The binding site on the archaeal small ribosomal subunit protein eS24 poses a mixed chemical problem: its aromatic rings lie among charged side chains and exposed backbone groups. A binder must cover the nonpolar surface without stranding polar groups away from water. Here a 93-residue minibinder approaches the site with two helices. All structures and binding outcomes are computational predictions, not measurements.

Target sequence: MSVEKTEEKKEEKHTEEKKLRYEIVEEKRNEFFDRLEVKFIIHHELQPTPTREEVRKYFEALYNKPEGTVYVVKILSETGKGASHGLVHIYNSKDSADKYEAKHIILRNFPELKEGEQTG

Starting binder, the initial running best: GLEDIIEDFFDKNEKLLKKVEKAIKKKKGDVKKVIQAITGLLDEQEDFMDWLEEEEEEDELDEEEKKLIKEAKKKVRDERKALKEFFKKALAQ

In silico complex, binder last:
Amino acid sequence: MSVEKTEEKKEEKHTEEKKLRYEIVEEKRNEFFDRLEVKFIIHHELQPTPTREEVRKYFEALYNKPEGTVYVVKILSETGKGASHGLVHIYNSKDSADKYEAKHIILRNFPELKEGEQTG
Amino acid sequence: GLEDIIEDFFDKNEKLLKKVEKAIKKKKGDVKKVIQAITGLLDEQEDFMDWLEEEEEEDELDEEEKKLIKEAKKKVRDERKALKEFFKKALAQ
């Protein structure tokens, strides 16, 4: 199925249709934390809210950042909207992320780092 | 555990506040960047308060854990108030 030209009024009639669409709402640099703070909206009609891993990979690719520099702080679904609001921290380096990011956020993004604390 | 996560937050928050204070004393700190850093600290405190409230309501907590959360929430409120006063003084110069 191809995009009809009569509907190119939106200008994004582009090729692939992922069921998720990301919209950057605000991008703010915080030099004291050595990171970019990005507020975004995910449009995921009829789809479950994406996982933190999926969101991290999206922003890693979009901002050309390696693993360990991107952390999803929160994802909050709008009731009945098929959309979620989120906040992501994108650090300049992995060292900065380790230095500044709160531990509860690190562990929620990378639960494997909690090993050894209690191994039943 | 819960205690380690709470301590980590306050340790990092304190270190970042000291970093901001040093930048102000050097008088070479960009005022806009200092304002952004302080509002970022206030936002982190609010997010942490939300996390504490979620932990308090979601899990079956023993008596020590309930006490830890209650004390952490009070500390966040106190430090948030102090940070807002610091912010007002920084803006007034």
């Amino acid at each position: 199925m191809s995009v009809e030209k009569t509907e190119e009024k939106k200008e994004e009639k582009h090729t692939e249709e992922k069921k998720l669409r990301y919209e950057i709402v605000e991008e703010k640099r915080n030099e004291f934390f050595d990171r970019l703070e990005v507020k975004f909206i995910i449009h995921h009609e009829l789809q479950p809210t994406p996982t933190r891993e999926e969101v991290r990979k999206y922003f890693e690719a979009l901002y050309n950042k390696p693993e360990g520099t991107v952390y999803v702080v929160k994802i909050l679904s709008e009731t009945g909207k098929g959309a979620s609001h989120g906040l992501v921290h994108i650090y300049n380096s992995k060292d900065s992320a380790d230095k500044y990011e709160a531990k509860h956020i690190i562990l929620r993004n990378f639960p494997e780092l909690k090993e050894g604390e209690q191994t039943g | 555990g819960l205690e380690d996560i709470i301590e980590d937050f306050f340790d990092k928050n304190e270190k970042l506040l000291k970093k901001v204070e040093k930048a102000i004393k050097k008088k070479k700190g960009d005022v806009k960047k200092v304002i952004q850093a302080i509002t970022g600290l206030l936002d982190e405190q609010e997010d942490f308060m939300d996390w504490l409230e979620e932990e308090e309501e979601e899990d079956e907590l023993d008596e020590e854990e309930k006490k830890l959360i209650k004390e952490a929430k009070k500390k966040v409120r106190d430090e948030r108030k102090a940070l807002k006063e610091f912010f007002k003084k920084a803006l007034a110069q």

Mutations always refer to the binder.

## Candidate 1: K12S+L41K

K12S+L41K leaves predicted affinity flat. In helix 1, the short serine loses the hydrogen bond from K12 to the backbone of target E101. In helix 2, residue 41 only grazes target F33 as either leucine or lysine. Contacts elsewhere are both gained and lost, and the starting design stays.

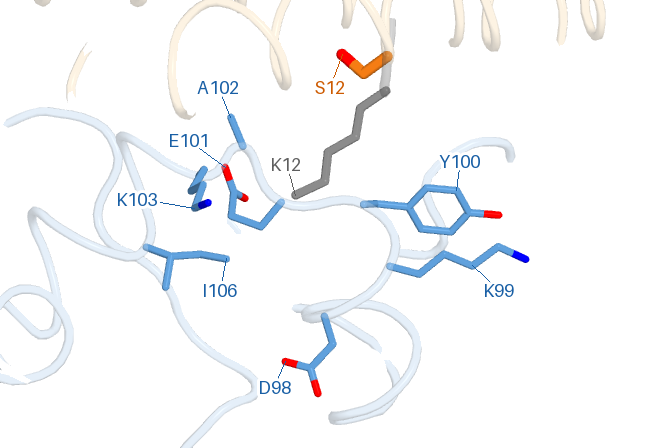
K12S near target Y100, E101 and A102, with the old side chain gray, the new one orange and target residues blue. Only one of the repeated predictions is pictured each time, with dashes for its possible hydrogen bonds; the text follows the consensus of the predictions, so the two can differ.

## Candidate 2: E44N

Set against the running best, the E44N variant is a stronger predicted binder and is carried forward. In helix 2, E44 packs against target F33 and forms a salt bridge with target R35, whereas asparagine only brushes both. Binder W51 gains contact with target R108. Removing a charge beside an aromatic ring may lower the cost of shedding water, but the contacts alone do not explain the gain.

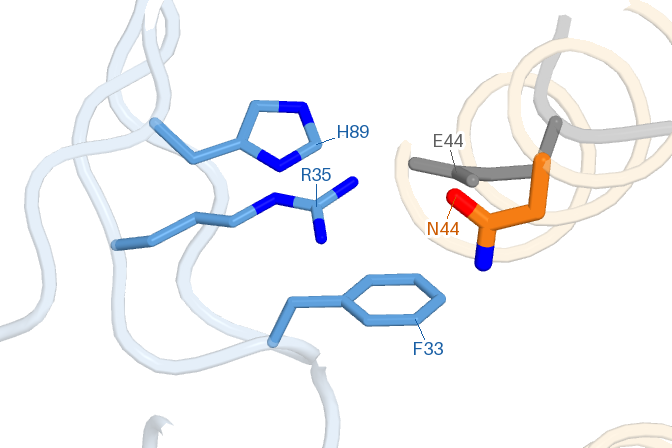
E44N beside target F33, R35 and H89.

## Candidate 3: K28L

With K28L, predicted binding deteriorates sharply, and no reliable pose emerges. Binder K28 lies in a loop and has no persistent target contact, so the interface offers no explanation. A hydrophobic residue here may disturb the turn between the helices.

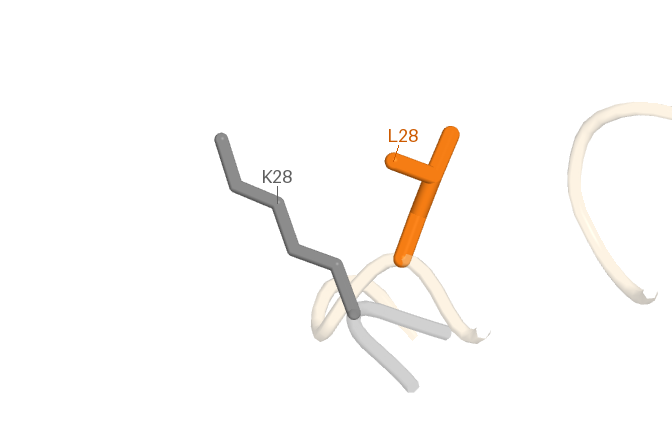
K28L, with no target residue close enough to draw.

## Candidate 4: A37I+W51Y

A37I+W51Y sends predicted affinity far down, leaving no dependable model of the complex. In the running best, A37 rests against target F32, and W51 against target H104 and R108. Isoleucine may crowd F32, or tyrosine may replace the larger ring poorly. This pair cannot separate the two effects.

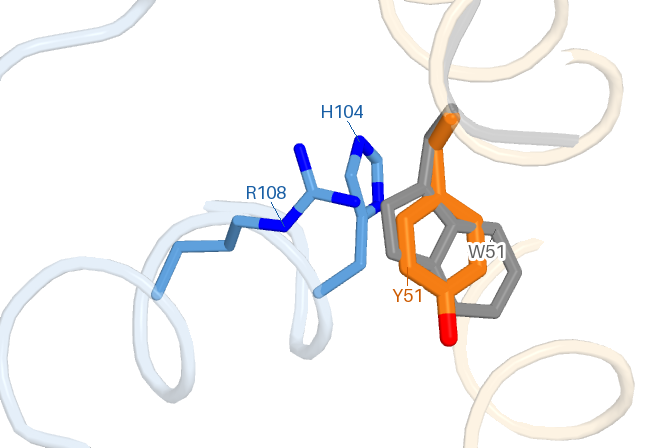
W51Y laid onto the earlier design's pose, near target H104 and R108.

## Candidate 5: D4Q+G40Q

The D4Q+G40Q variant is predicted to be a much weaker binder, and its placement is uncertain. D4, in helix 1, skims target K103, while G40, in helix 2, lies close to target N30, F33 and R35. Glutamine may not fit where glycine allows a close approach, although the lost charge at position 4 could also contribute.

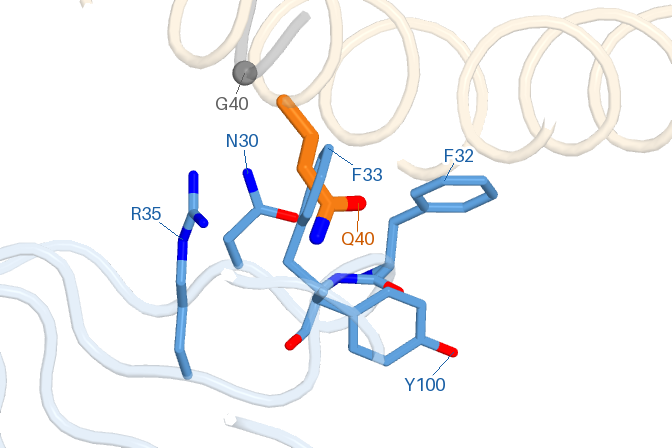
G40Q laid onto the earlier design's pose, near target N30, F33 and R35.

## Candidate 6: K33S

With K33S, predicted binding holds steady, and the running best stays. The helix 2 lysine forms a salt bridge with target E31, while serine makes only slight contact with target E31 and F32. The ion pair appears dispensable, perhaps because water competes for both charges.

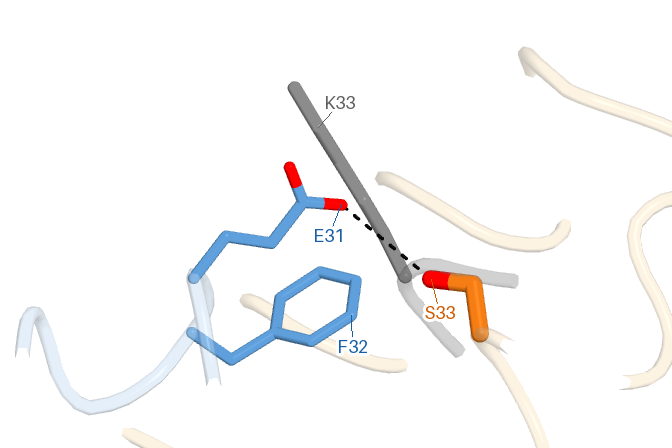
K33S beside target E31 and F32.

## Candidate 7: F9A+K12R

F9A+K12R leaves computed affinity about level and is not kept. Alanine gives up the marginal contact of F9 with target A102. Arginine moves the hydrogen bond at position 12 from the backbone of target E101 to that of K99, and lies against E101. The ring at position 9 seems to add little.

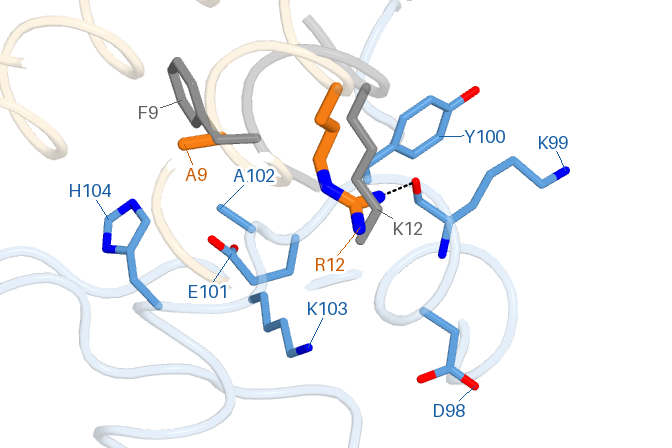
K12R and F9A near target K99, E101 and A102.

## Candidate 8: I5T+K19R

The I5T+K19R variant is predicted to bind about as well as the running best, which stays. Threonine retains the contacts of I5 with target K103 and H104 but loses L107. K19 lies against target F32, near the like charge of target K99. Arginine packs against F32 and Y100 and hydrogen-bonds to the F32 backbone and to Y100. Gain and loss may cancel.

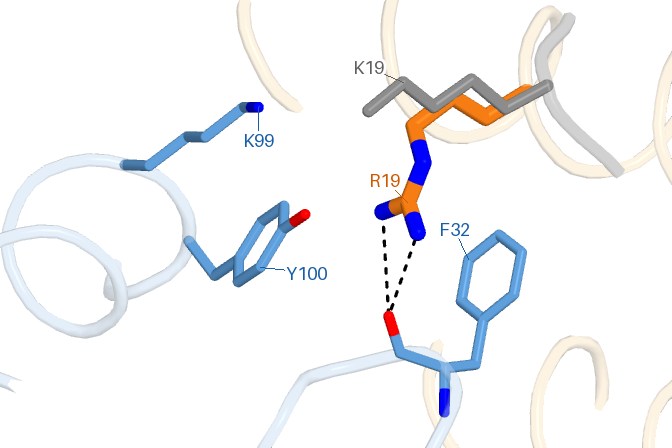
K19R beside target F32, K99 and Y100.

## Candidate 9: L16V+W51F

With L16V+W51F, predicted binding improves, and both mutations are carried forward. In helix 1, L16 contacts target F33 and Y100, and valine adds F32. In helix 2, phenylalanine keeps the contact of W51 with target H104 but loses R108. Smaller hydrophobic side chains may let the helices seat more snugly, though neither mutation can be credited alone.

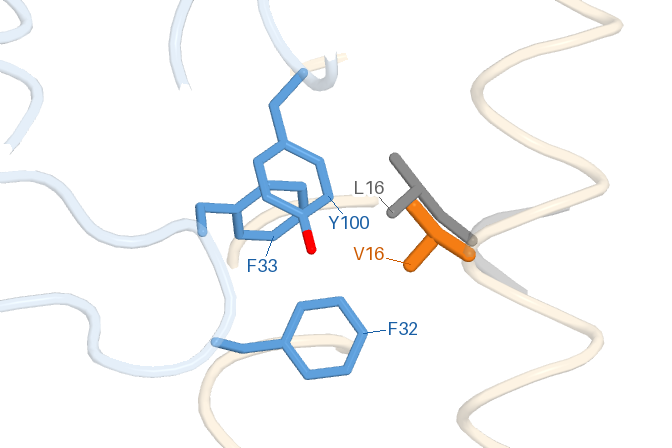
L16V among target F32, F33 and Y100.

## Candidate 10: A37Y+F51R

A37Y+F51R lowers predicted affinity steeply, with no trustworthy pose. Tyrosine adds bulk where A37 meets target F32. Arginine replaces the ring against target H104 and brings positive charge toward target R108. Either could be disruptive, although candidate 4 also enlarges residue 37 and fares similarly.

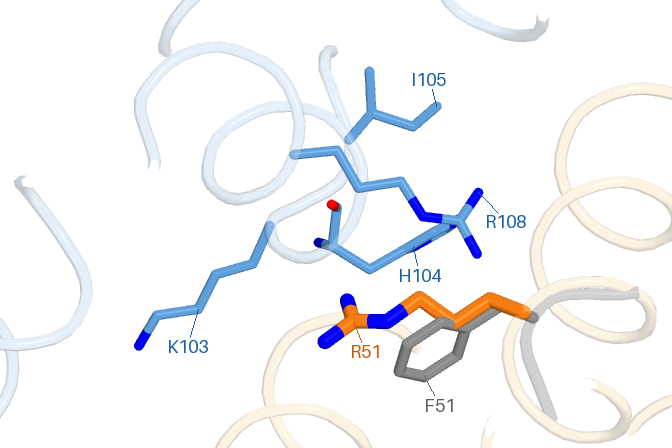
F51R laid onto the earlier design's pose, near target H104 and R108.

## Candidate 11: E54A

Compared with the running best, the E54A variant is a far weaker predicted binder and cannot be placed with confidence. E54, late in helix 2, forms a salt bridge with target R108 that alanine cannot make. This single mutation suggests that the ion pair anchors one end of the interface.

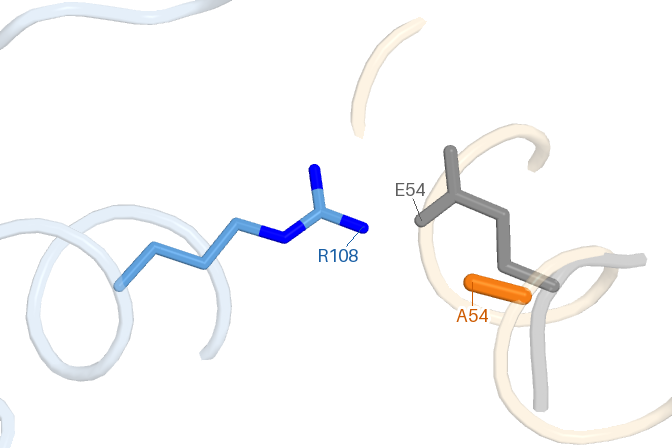
E54A laid onto the earlier design's pose, beside target R108.

## Candidate 12: I5V+F51Y

With I5V+F51Y, modelled binding is essentially unchanged, and neither mutation is kept. Valine still contacts target K103 and H104 but loses L107. Tyrosine rests on target H104 as phenylalanine does. Its tolerance here makes A37I the likelier cause of the loss in candidate 4, although the backgrounds differ.

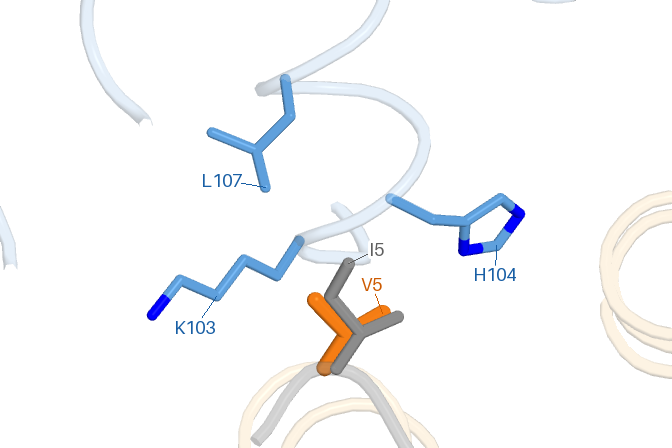
I5V beside target K103, H104 and L107.

## Candidate 13: D4N+F9D

D4N+F9D brings predicted affinity down. Asparagine loses the faint contact of D4 with target K103. Where F9 only skims target A102, aspartate hydrogen-bonds to target H104 and the K103 backbone, while binder D8 loses its own bond to that backbone. The new bonds may not repay the cost of partly burying a carboxylate, but neither mutation is isolated.

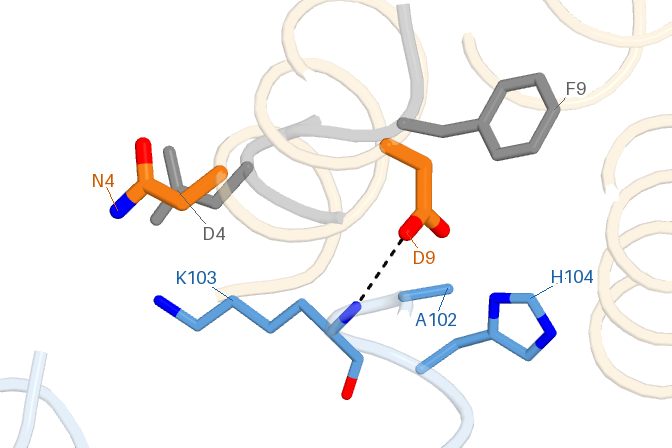
F9D and D4N near target A102, K103 and H104.

## Candidate 14: E54D

The E54D variant is predicted to be equivalent to the running best, which stays. Aspartate is one methylene shorter but preserves the salt bridge with target R108. Together with E54A, this suggests that charge matters more than length here.

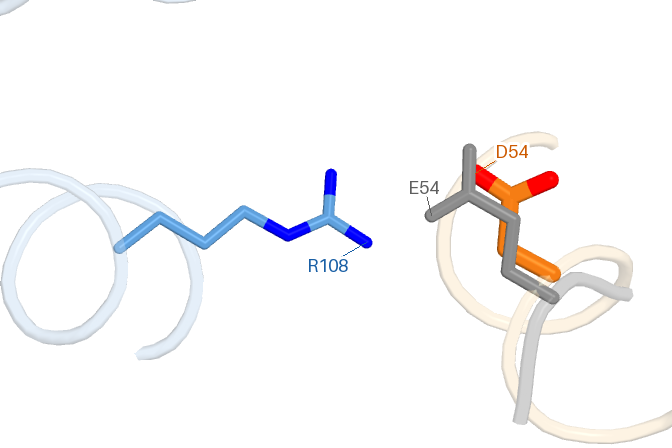
E54D beside target R108.

## Candidate 15: Q36I+D47V

With Q36I+D47V, predicted binding strengthens, and both helix 2 mutations are carried forward. Q36 hydrogen-bonds to the backbones of target R29 and E31. Isoleucine gives up these bonds and adds packing against target K28, while keeping the packing and backbone hydrogen bond with target N30. Valine trades the hydrogen bond between D47 and target H104 for contact with target V73.

Elsewhere, binder D43 is no longer close to the like charge of target E37, nor binder K19 to target K99. Added nonpolar contact and reduced repulsion plausibly explain the gain, but each mutation's share is unknown.

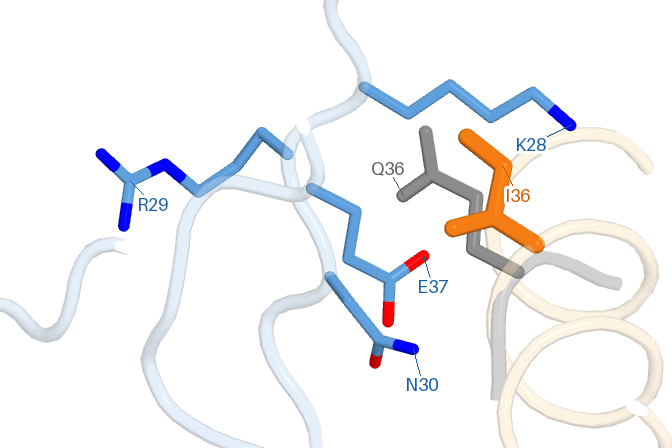
Q36I near target K28, R29, N30 and E37, with the old binder laid onto the new pose.

## Candidate 16: N13M+K33S

N13M+K33S leaves expected affinity flat and is not kept. In helix 1, methionine loses the slight contact of N13 with target F33. Serine at position 33 again removes the salt bridge with target E31 at no evident cost, and binder I36 loses contact with target K28.

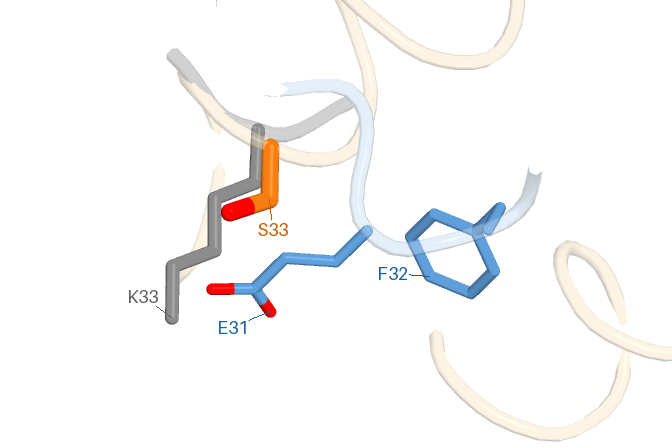
K33S near target E31 and F32.

## Candidate 17: D8I+K15Y

The D8I+K15Y variant matches the running best in predicted binding and does not replace it. Isoleucine still packs against target K103 but loses the hydrogen bond from D8 to its backbone. K15 has no stable contact, whereas tyrosine lies against target K99 and Y100. Binder I5 also loses target L107, so the changes along helix 1 may offset one another.

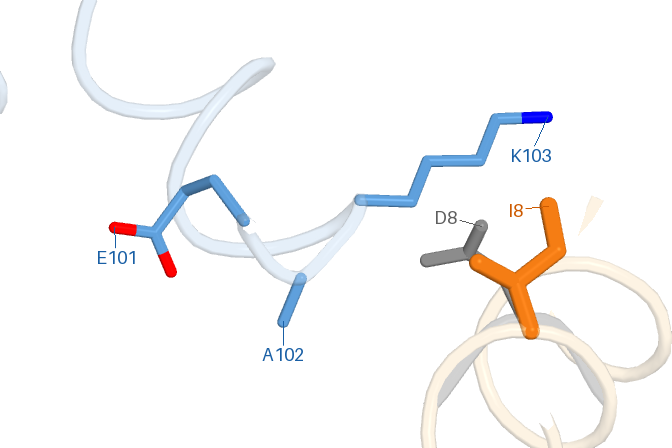
D8I beside target E101, A102 and K103.

## Final design and target preferences

The overall best is candidate 15, which carries L16V+Q36I+E44N+D47V+W51F. It is predicted to bind far better than the starting design, with a confidently modelled interface.

Final binder: GLEDIIEDFFDKNEKVLKKVEKAIKKKKGDVKKVIIAITGLLDNQEVFMDFLEEEEEEDELDEEEKKLIKEAKKKVRDERKALKEFFKKALAQ

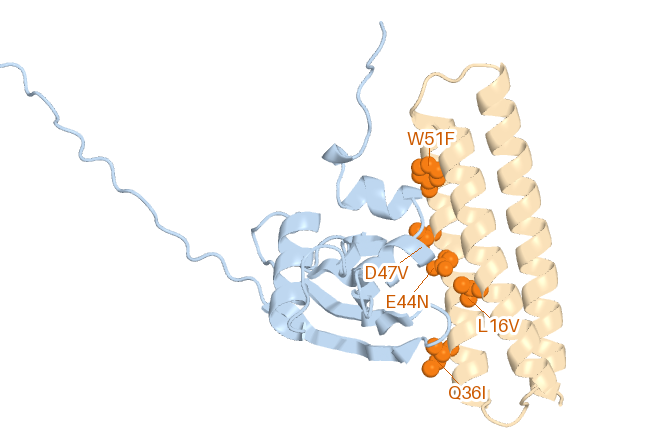
The final complex, with the target pale blue, the binder pale orange and side chains that differ from the start as orange spheres.

The predictions favor compact hydrophobic side chains around target F32, F33 and Y100, supplied by binder V16, V20, A23, A37 and L41. They also favor branched nonpolar residues at 36 and 47, introduced together, facing target K28, N30 and V73. Target H104 is covered by binder I5, F48 and an aromatic ring at 51, where phenylalanine or tyrosine serves.

Among polar positions, the clearest preference is an acid at 54, opposite target R108. Neutral asparagine is favored over glutamate at 44 and hydrogen-bonds to target R35 in the final model. The lysine contacts at binder positions 12 and 33 appear replaceable.

The predictions argue against removing the charge at 54 or placing leucine at binder loop position 28. On the weaker evidence of paired mutations, they also disfavor bulk at 37 or 40, arginine at 51, aspartate at 9 and loss of the acid at 4.